Researcher: The site includes the leucine that ends the target chain, part of an S24 family peptidase from Staphylococcus. The target sequence is DVYKRQVYGYVSAGTGKQLFDKPQFTVKVKGYIPPHDIALQVNGDSMAPMFQNGEIIFVEKTHDIKNGQVGVFIINGESYIKKVRVEDDRLTLISLNIEYKNLHFYQNEDMNLVGKVIL

The starting design, an 85-residue minibinder, is LSALEQIAIRVLYVLKSYDKEYYKKVNKVMKNKSLSEDEKLKKVVKLVEKFVEKYKDKNDEDYKIMKMLLRKLQIMEKEGLDNFN

Here is the predicted structure of the unmutated complex.
Amino acid sequence: DVYKRQVYGYVSAGTGKQLFDKPQFTVKVKGYIPPHDIALQVNGDSMAPMFQNGEIIFVEKTHDIKNGQVGVFIINGESYIKKVRVEDDRLTLISLNIEYKNLHFYQNEDMNLVGKVIL
Amino acid sequence: LSALEQIAIRVLYVLKSYDKEYYKKVNKVMKNKSLSEDEKLKKVVKLVEKFVEKYKDKNDEDYKIMKMLLRKLQIMEKEGLDNFN
């Protein structure tokens, strides 16, 4: 059946200060809805083909993310959906669309993990 | 839950009402303790591929969801489960 879900914003949209602390709009979602803290809508193709433009994703808020998991991050006020590669001296954020470059973060660099994307 | 388990739950949700035979087949694979996660992924991909071919003339929302899930499963198979867990 179809269910209404409150969406807390867009990811990869460059909407300025991203807090994801209040619902912004409501959408109809069909299919299984996993337990989640917030729902977001994908904007753009940086994670295509795995996550498509317009796709509703479900996020579990957490401070913990493990190698290989997909997360939502706030970097310089903008939100990103990226896969994480944990390395000894850095964290690499990988766009699943190969046309986009990876981002590398070393200890003490500004990056805010919003949460893990539920696949 | 593993990446495969997360997607399999969504696959089973569609199949429960769409095609009970495929529901049973996918569920049996996921519950088979003798299979590794990689073996389960390969078997589930094949089952969902067959499902998508069987219903290729459909355009309903459940069919579209299943095609999306198949795409995610195929990406995981190509990239390797280790890259998503």

How do they meet?

Modeller: All structures and binding outcomes here are computed, not measured. On binder helix 1, Gln6, Ile7 and Arg10 meet the target's Leu119, while Ile9, Arg10 and Tyr13 lie against its Tyr32. Helix 4 runs past target Lys30, Glu55, Pro49 and Met50, and the binder's tail reaches target Lys83.

Researcher: Is Met68Arg/Asn83Asp predicted to outperform the starting design?

Modeller: Yes, it is. On helix 4, Met68 only grazes target Glu55, whereas Arg68 packs against it, plausibly helped by their opposite charges. Asp83 keeps the tail's backbone hydrogen bond to target Lys83, and Arg10 gains one to the backbone of target Ile118. This becomes the current lead, though the credit cannot be divided.

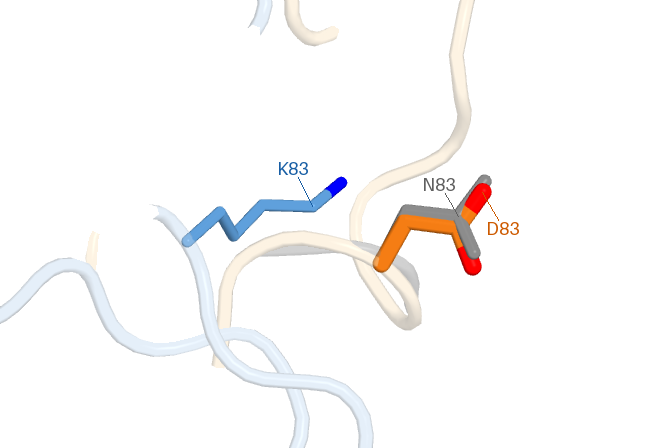
Asn83Asp beside target Lys83, with the old side chain gray, the new one orange and target residues blue. The close-ups each come from a single predicted structure, whose polar contacts are dashed; only those that persist from model to model count as bonds in the text.

Researcher: What happens to predicted binding with Ile9Arg/Phe84Gln?

Modeller: It gets much weaker, with no reliable placement of the binder. Ile9 rests on target Tyr32 and Phe84 on target Lys83, so making both polar probably sacrifices useful nonpolar packing.

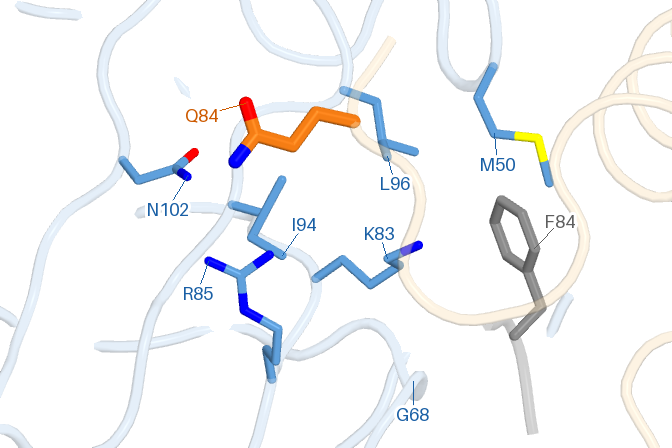
Phe84Gln overlaid on the earlier pose, near target Met50, Lys83 and Leu96.

Researcher: Does Gln6Met/Lys72Met impair modelled binding?

Modeller: Yes, severely, and no trustworthy pose emerges. Gln6 hydrogen-bonds to the target's Leu119 backbone. Lys72, on helix 4, bonds to its Met50 backbone and forms a salt bridge with its Glu55. Methionine side chains can replace none of these links.

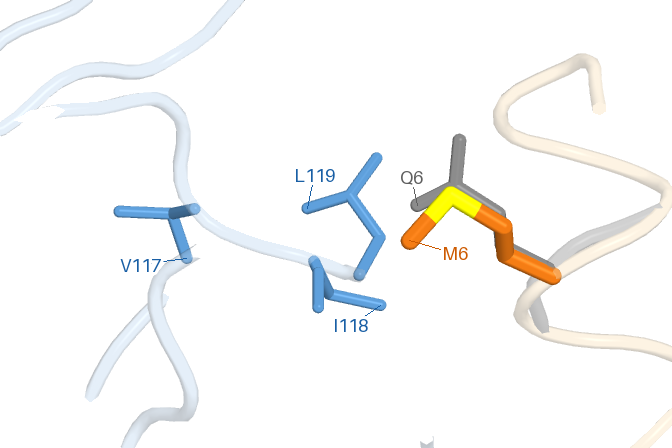
Gln6Met overlaid on the earlier pose, beside target Ile118 and Leu119.

Researcher: Does Tyr13His/Lys72Tyr lose predicted affinity?

Modeller: Yes, a great deal. His13 still covers target Gly31 and Tyr32. Tyr72 packs on target Met50 and Phe51 and hydrogen-bonds to Glu55, but gives up the salt bridge and the Met50 backbone bond, which may explain the drop. Binder Arg71 gains hydrogen bonds, while Asp83 loses its own.

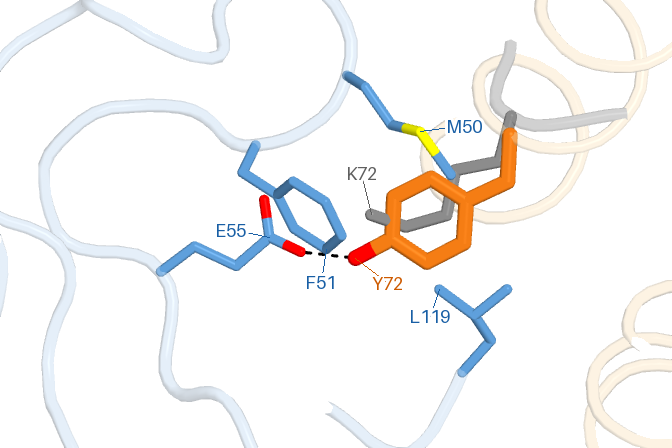
Lys72Tyr among target Met50, Phe51 and Glu55.

Researcher: Is Ala3Leu/Gln6Lys bad news for computed binding?

Modeller: Yes, binding suffers badly and the pose becomes uncertain. Ala3 only brushes target Leu119, so leucine may crowd it, or lysine may be a poor stand-in for the hydrogen-bonding amide of Gln6.

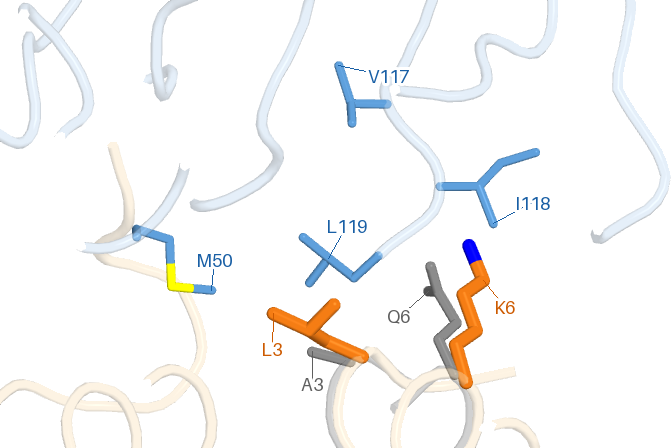
Ala3Leu/Gln6Lys overlaid on the earlier pose, near target Ile118 and Leu119.

Researcher: Is Gln6Val/Arg71Ala/Asp83Trp expected to outperform the current lead?

Modeller: No, it underperforms. Val6 loses the hydrogen bond to target Leu119, and Ala71 hardly reaches target Pro49, where arginine packs. Trp83 keeps the backbone bond and adds packing on target Lys83, but binder Phe84 loses its contact there. The shorter side chains seem to give up more than tryptophan adds.

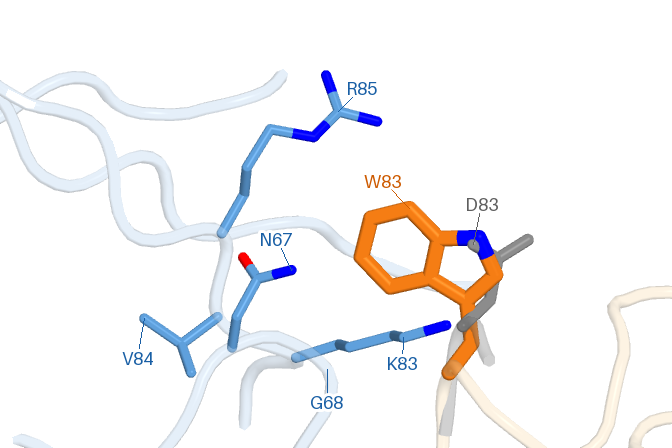
Asp83Trp near target Asn67, Gly68 and Lys83.

Researcher: What happens in the model with Ile7Glu/Met76Tyr?

Modeller: Binding weakens sharply, without a dependable pose. Glutamate puts a negative charge where Ile7 packs on target Leu119, a likely mismatch. Met76, on helix 4, has no steady target contact in the current lead, so the effect of tyrosine is hard to judge.

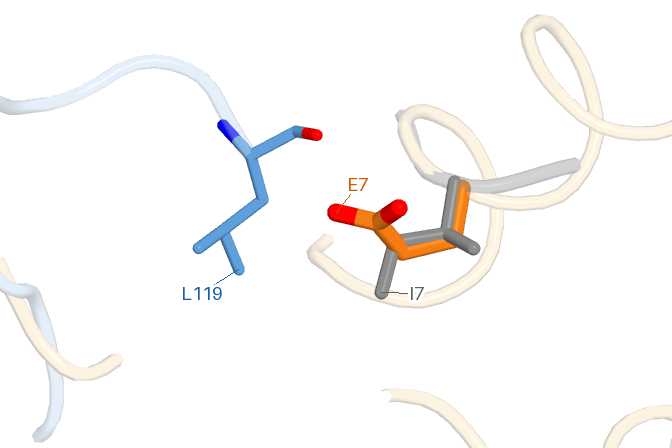
Ile7Glu overlaid on the earlier pose, beside target Leu119.

Researcher: Does Ile7Leu/Tyr13Phe impair predicted binding?

Modeller: Yes, greatly, and the binder finds no convincing position. Both changes are conservative: one reshapes the side chain against target Leu119, and the other removes a hydroxyl from the ring against target Gly31 and Tyr32. Those contacts do not explain so large a loss.

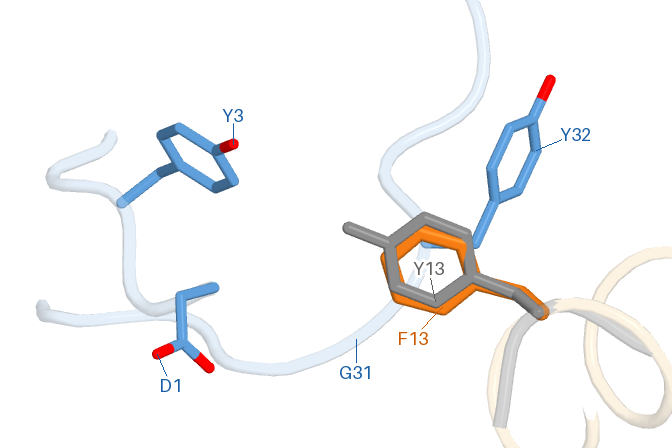
Tyr13Phe overlaid on the earlier pose, near target Gly31 and Tyr32.

Researcher: Does Arg10Ile/Arg68Ile lose affinity in the prediction?

Modeller: Yes, heavily, and the binder docks differently. Position 10 leaves target Tyr32, Ile118 and Leu119 for Pro49 and Leu96, while position 68 moves from target Glu55 to Met50 and Leu119. Losing both charges and the Arg10 hydrogen bonds may remove what orients the helices.

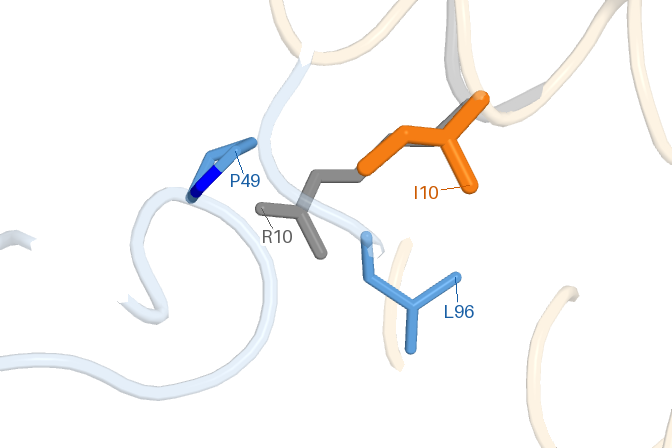
Arg10Ile near target Pro49 and Leu96, with the old binder overlaid on the new pose.

Researcher: Is Ile9Leu/Lys72Arg bad news for modelled binding?

Modeller: Yes, very. Leu9 still packs on target Tyr32. Arg72 keeps the lysine's interactions and also reaches target Phe51 and the Leu119 backbone. Binder Glu79 gains a salt bridge to target Lys83, while Asp83 loses its bond there. The contacts offer no clear reason for the fall.

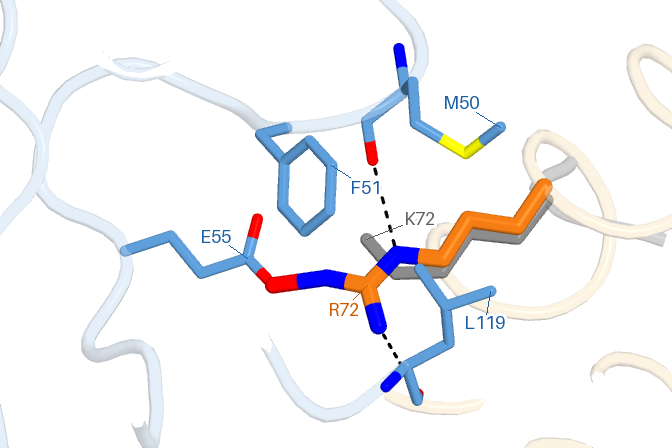
Lys72Arg among target Met50, Phe51, Glu55 and Leu119.

Researcher: Is Arg10Phe/Tyr13Ser predicted to beat the current lead?

Modeller: No, it falls far short, with no credible pose. Phenylalanine cannot make the Arg10 hydrogen bonds to the target's Ile118 and Leu119 backbone, and serine is probably too small to cover its Gly31 and Tyr32.

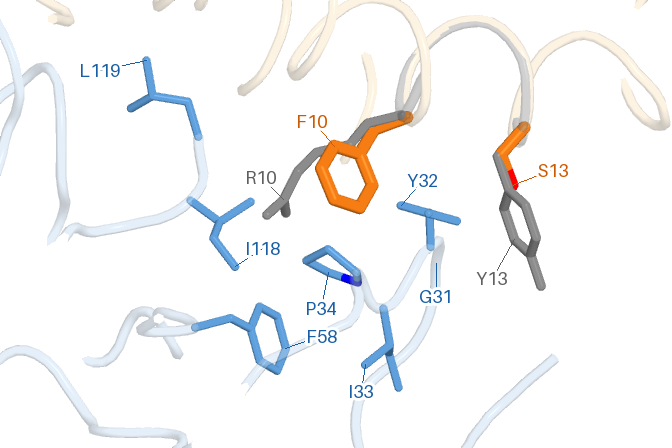
Arg10Phe/Tyr13Ser overlaid on the earlier pose, near target Gly31, Tyr32 and Leu119.

Researcher: What happens to computed binding with Gln6Trp/Asp62Leu/Phe84His?

Modeller: It drops steeply, and the pose is unresolved. The variant removes the amide that bonds to target Leu119, removes helix 4's salt bridge to target Lys30, and sets a more polar ring against target Lys83. Any of these could contribute.

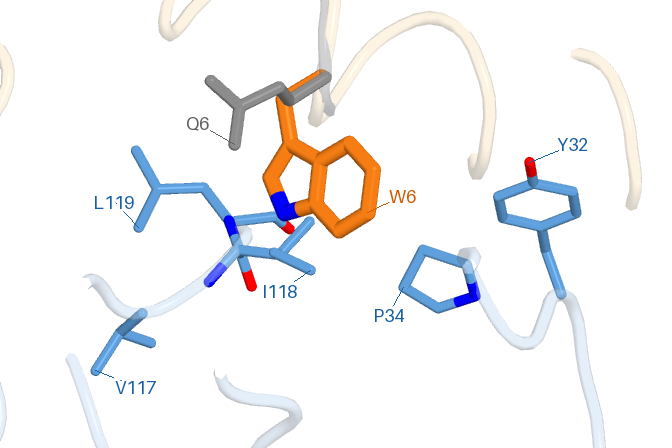
Gln6Trp overlaid on the earlier pose, near target Tyr32, Ile118 and Leu119.

Researcher: Does Ala3Ser/Phe84Leu impair binding in the model?

Modeller: Yes, drastically, leaving no reliable pose. Since Ala3 only skims target Leu119, losing the Phe84 ring against target Lys83 seems the likelier cause, though neither change is isolated.

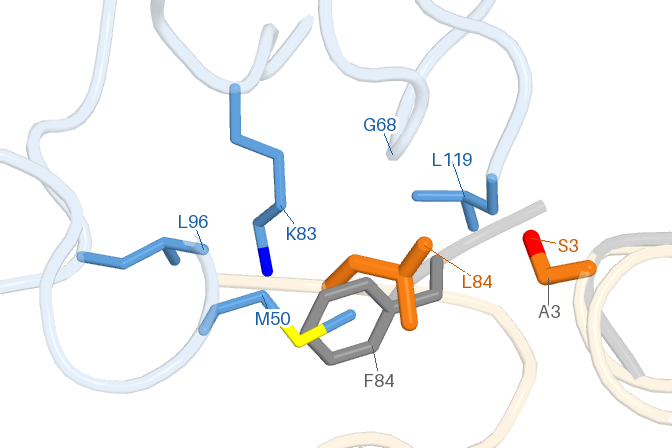
Ala3Ser/Phe84Leu overlaid on the earlier pose, near target Met50, Lys83 and Leu119.

Researcher: Does Arg10Ala/Tyr13Trp lose predicted affinity?

Modeller: Yes, substantially, and the binder cannot be placed with confidence. Alanine lacks the reach and hydrogen bonds that tie Arg10 to the target's chain end, and tryptophan may fit poorly against target Gly31 and Tyr32.

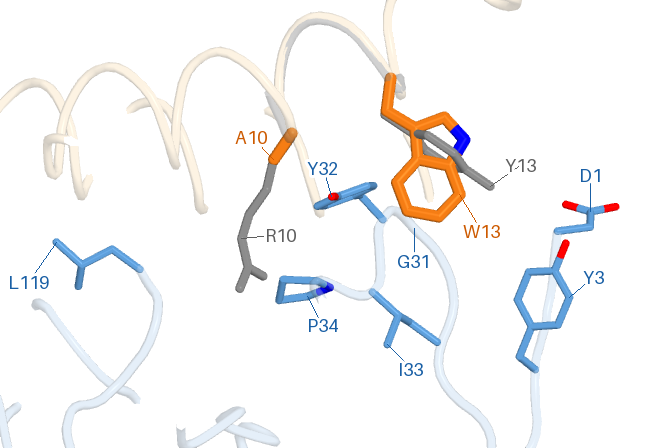
Arg10Ala/Tyr13Trp overlaid on the earlier pose, near target Gly31, Tyr32 and Leu119.

Researcher: Is Arg10Lys/Ile75Phe bad news for predicted binding?

Modeller: No, good news: binding rises, and this becomes the current lead. Lys10 drops the bond to target Ile118 but stays positive, packs on target Tyr32 and Leu119, and keeps the Leu119 backbone bond. On helix 4, Phe75 extends the packing on target Pro49 and Met50 to Leu96, and binder Met76 regains contact with Met50. Fuller coverage of this nonpolar patch plausibly helps.

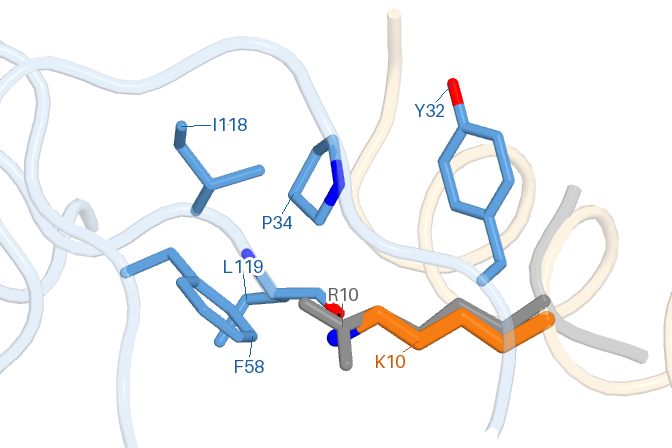
Arg10Lys near target Tyr32, Ile118 and Leu119.

Researcher: Is Ile7Leu/Met76Val/Phe84Trp expected to outperform the current lead?

Modeller: Yes, and it takes over that role. Leu7 still packs on target Leu119, and Val76 on target Met50. Trp84 spreads beyond target Met50 and Lys83 to Val70, Leu96 and Leu119, while binder Glu79 gains a salt bridge to Lys83. The larger ring is a likely contributor. Leu7 is tolerated here, which casts suspicion on Tyr13Phe in their earlier pairing.

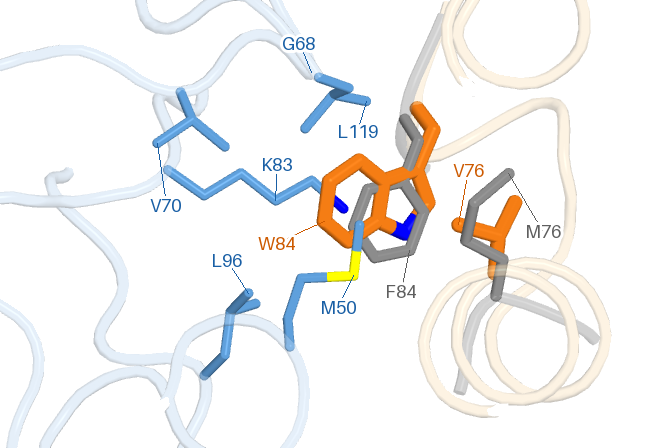
Met76Val/Phe84Trp among target Met50, Val70, Lys83, Leu96 and Leu119.

Researcher: What happens to modelled binding with Ala3Pro/Glu79Gln?

Modeller: It is roughly unchanged, so the current lead stays. Pro3, like alanine, only brushes target Leu119. Gln79, on helix 4, loses the salt bridge and just grazes target Lys83 and Leu96, suggesting the bridge adds little.

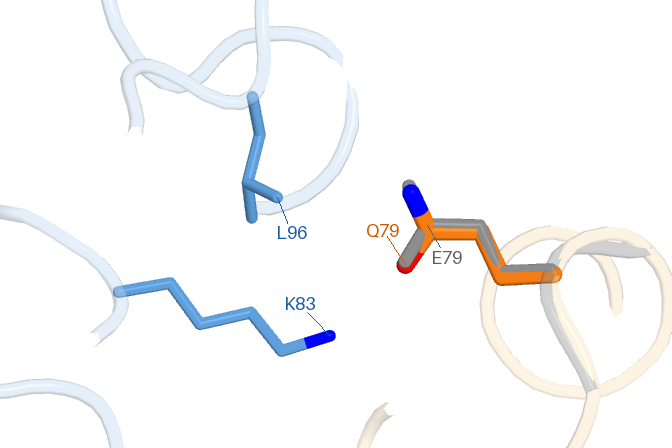
Glu79Gln near target Lys83 and Leu96.

Researcher: Does Lys31Asn/Glu79Gln impair predicted binding?

Modeller: No, binding is left about intact, and again the current lead stays. Position 31, on binder helix 2, makes no steady target contact with either side chain. The bridge to target Lys83 again disappears without evident cost.

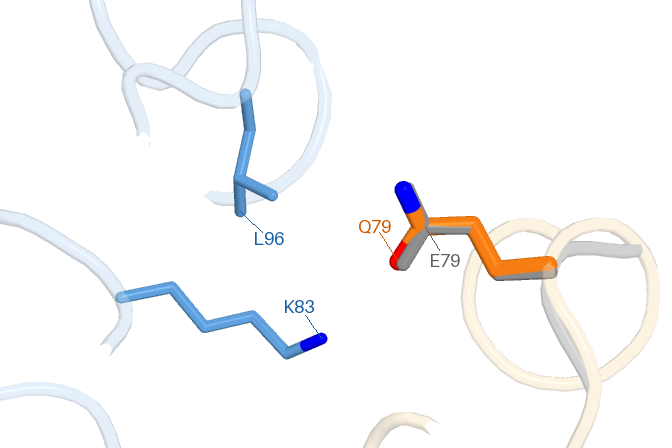
Glu79Gln, from the Lys31Asn/Glu79Gln variant, beside target Lys83 and Leu96.

Researcher: Which design is best overall?

Modeller: The one carrying Ile7Leu/Arg10Lys/Met68Arg/Ile75Phe/Met76Val/Asn83Asp/Phe84Trp. It has a confident interface and is predicted to bind far better than the start. Its sequence is LSALEQLAIKVLYVLKSYDKEYYKKVNKVMKNKSLSEDEKLKKVVKLVEKFVEKYKDKNDEDYKIMKRLLRKLQFVEKEGLDDWN

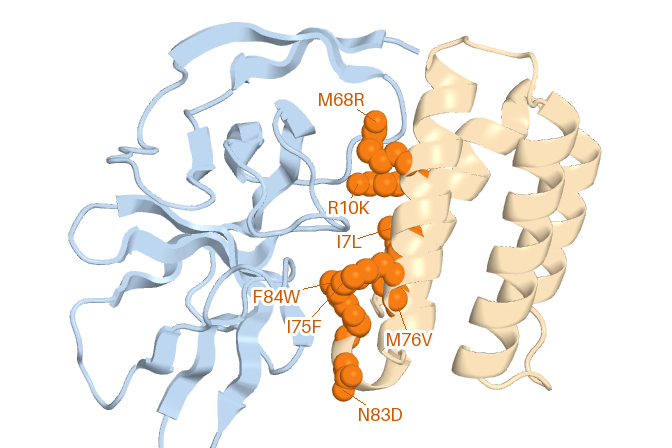
The final complex, with the target pale blue, the binder pale orange and side chains that differ from the start as orange spheres.

Researcher: What does this target want from a binder?

Modeller: The predictions favor nonpolar packing framed by specific polar links. On helix 1, that means Gln6 and a long, positive residue at 10 bonding to the target's Leu119 backbone, an aliphatic residue at 7 against Leu119, and Ile9 and Tyr13 against its Tyr32. On helix 4, they favor Lys72 linking target Met50 and Glu55, with Asp62 beside target Lys30 and Arg71 against target Pro49. Large aromatics, Phe75 and Trp84, suit the target patch around Met50 and Leu96. The charge at binder position 79 appears optional.

They disfavor nonpolar residues at 10, smaller or polar residues at 84, and every replacement tried at 6, 9, 13 or 72, even conservative ones. Because all substitutions come in combination, these single-position preferences remain inferences.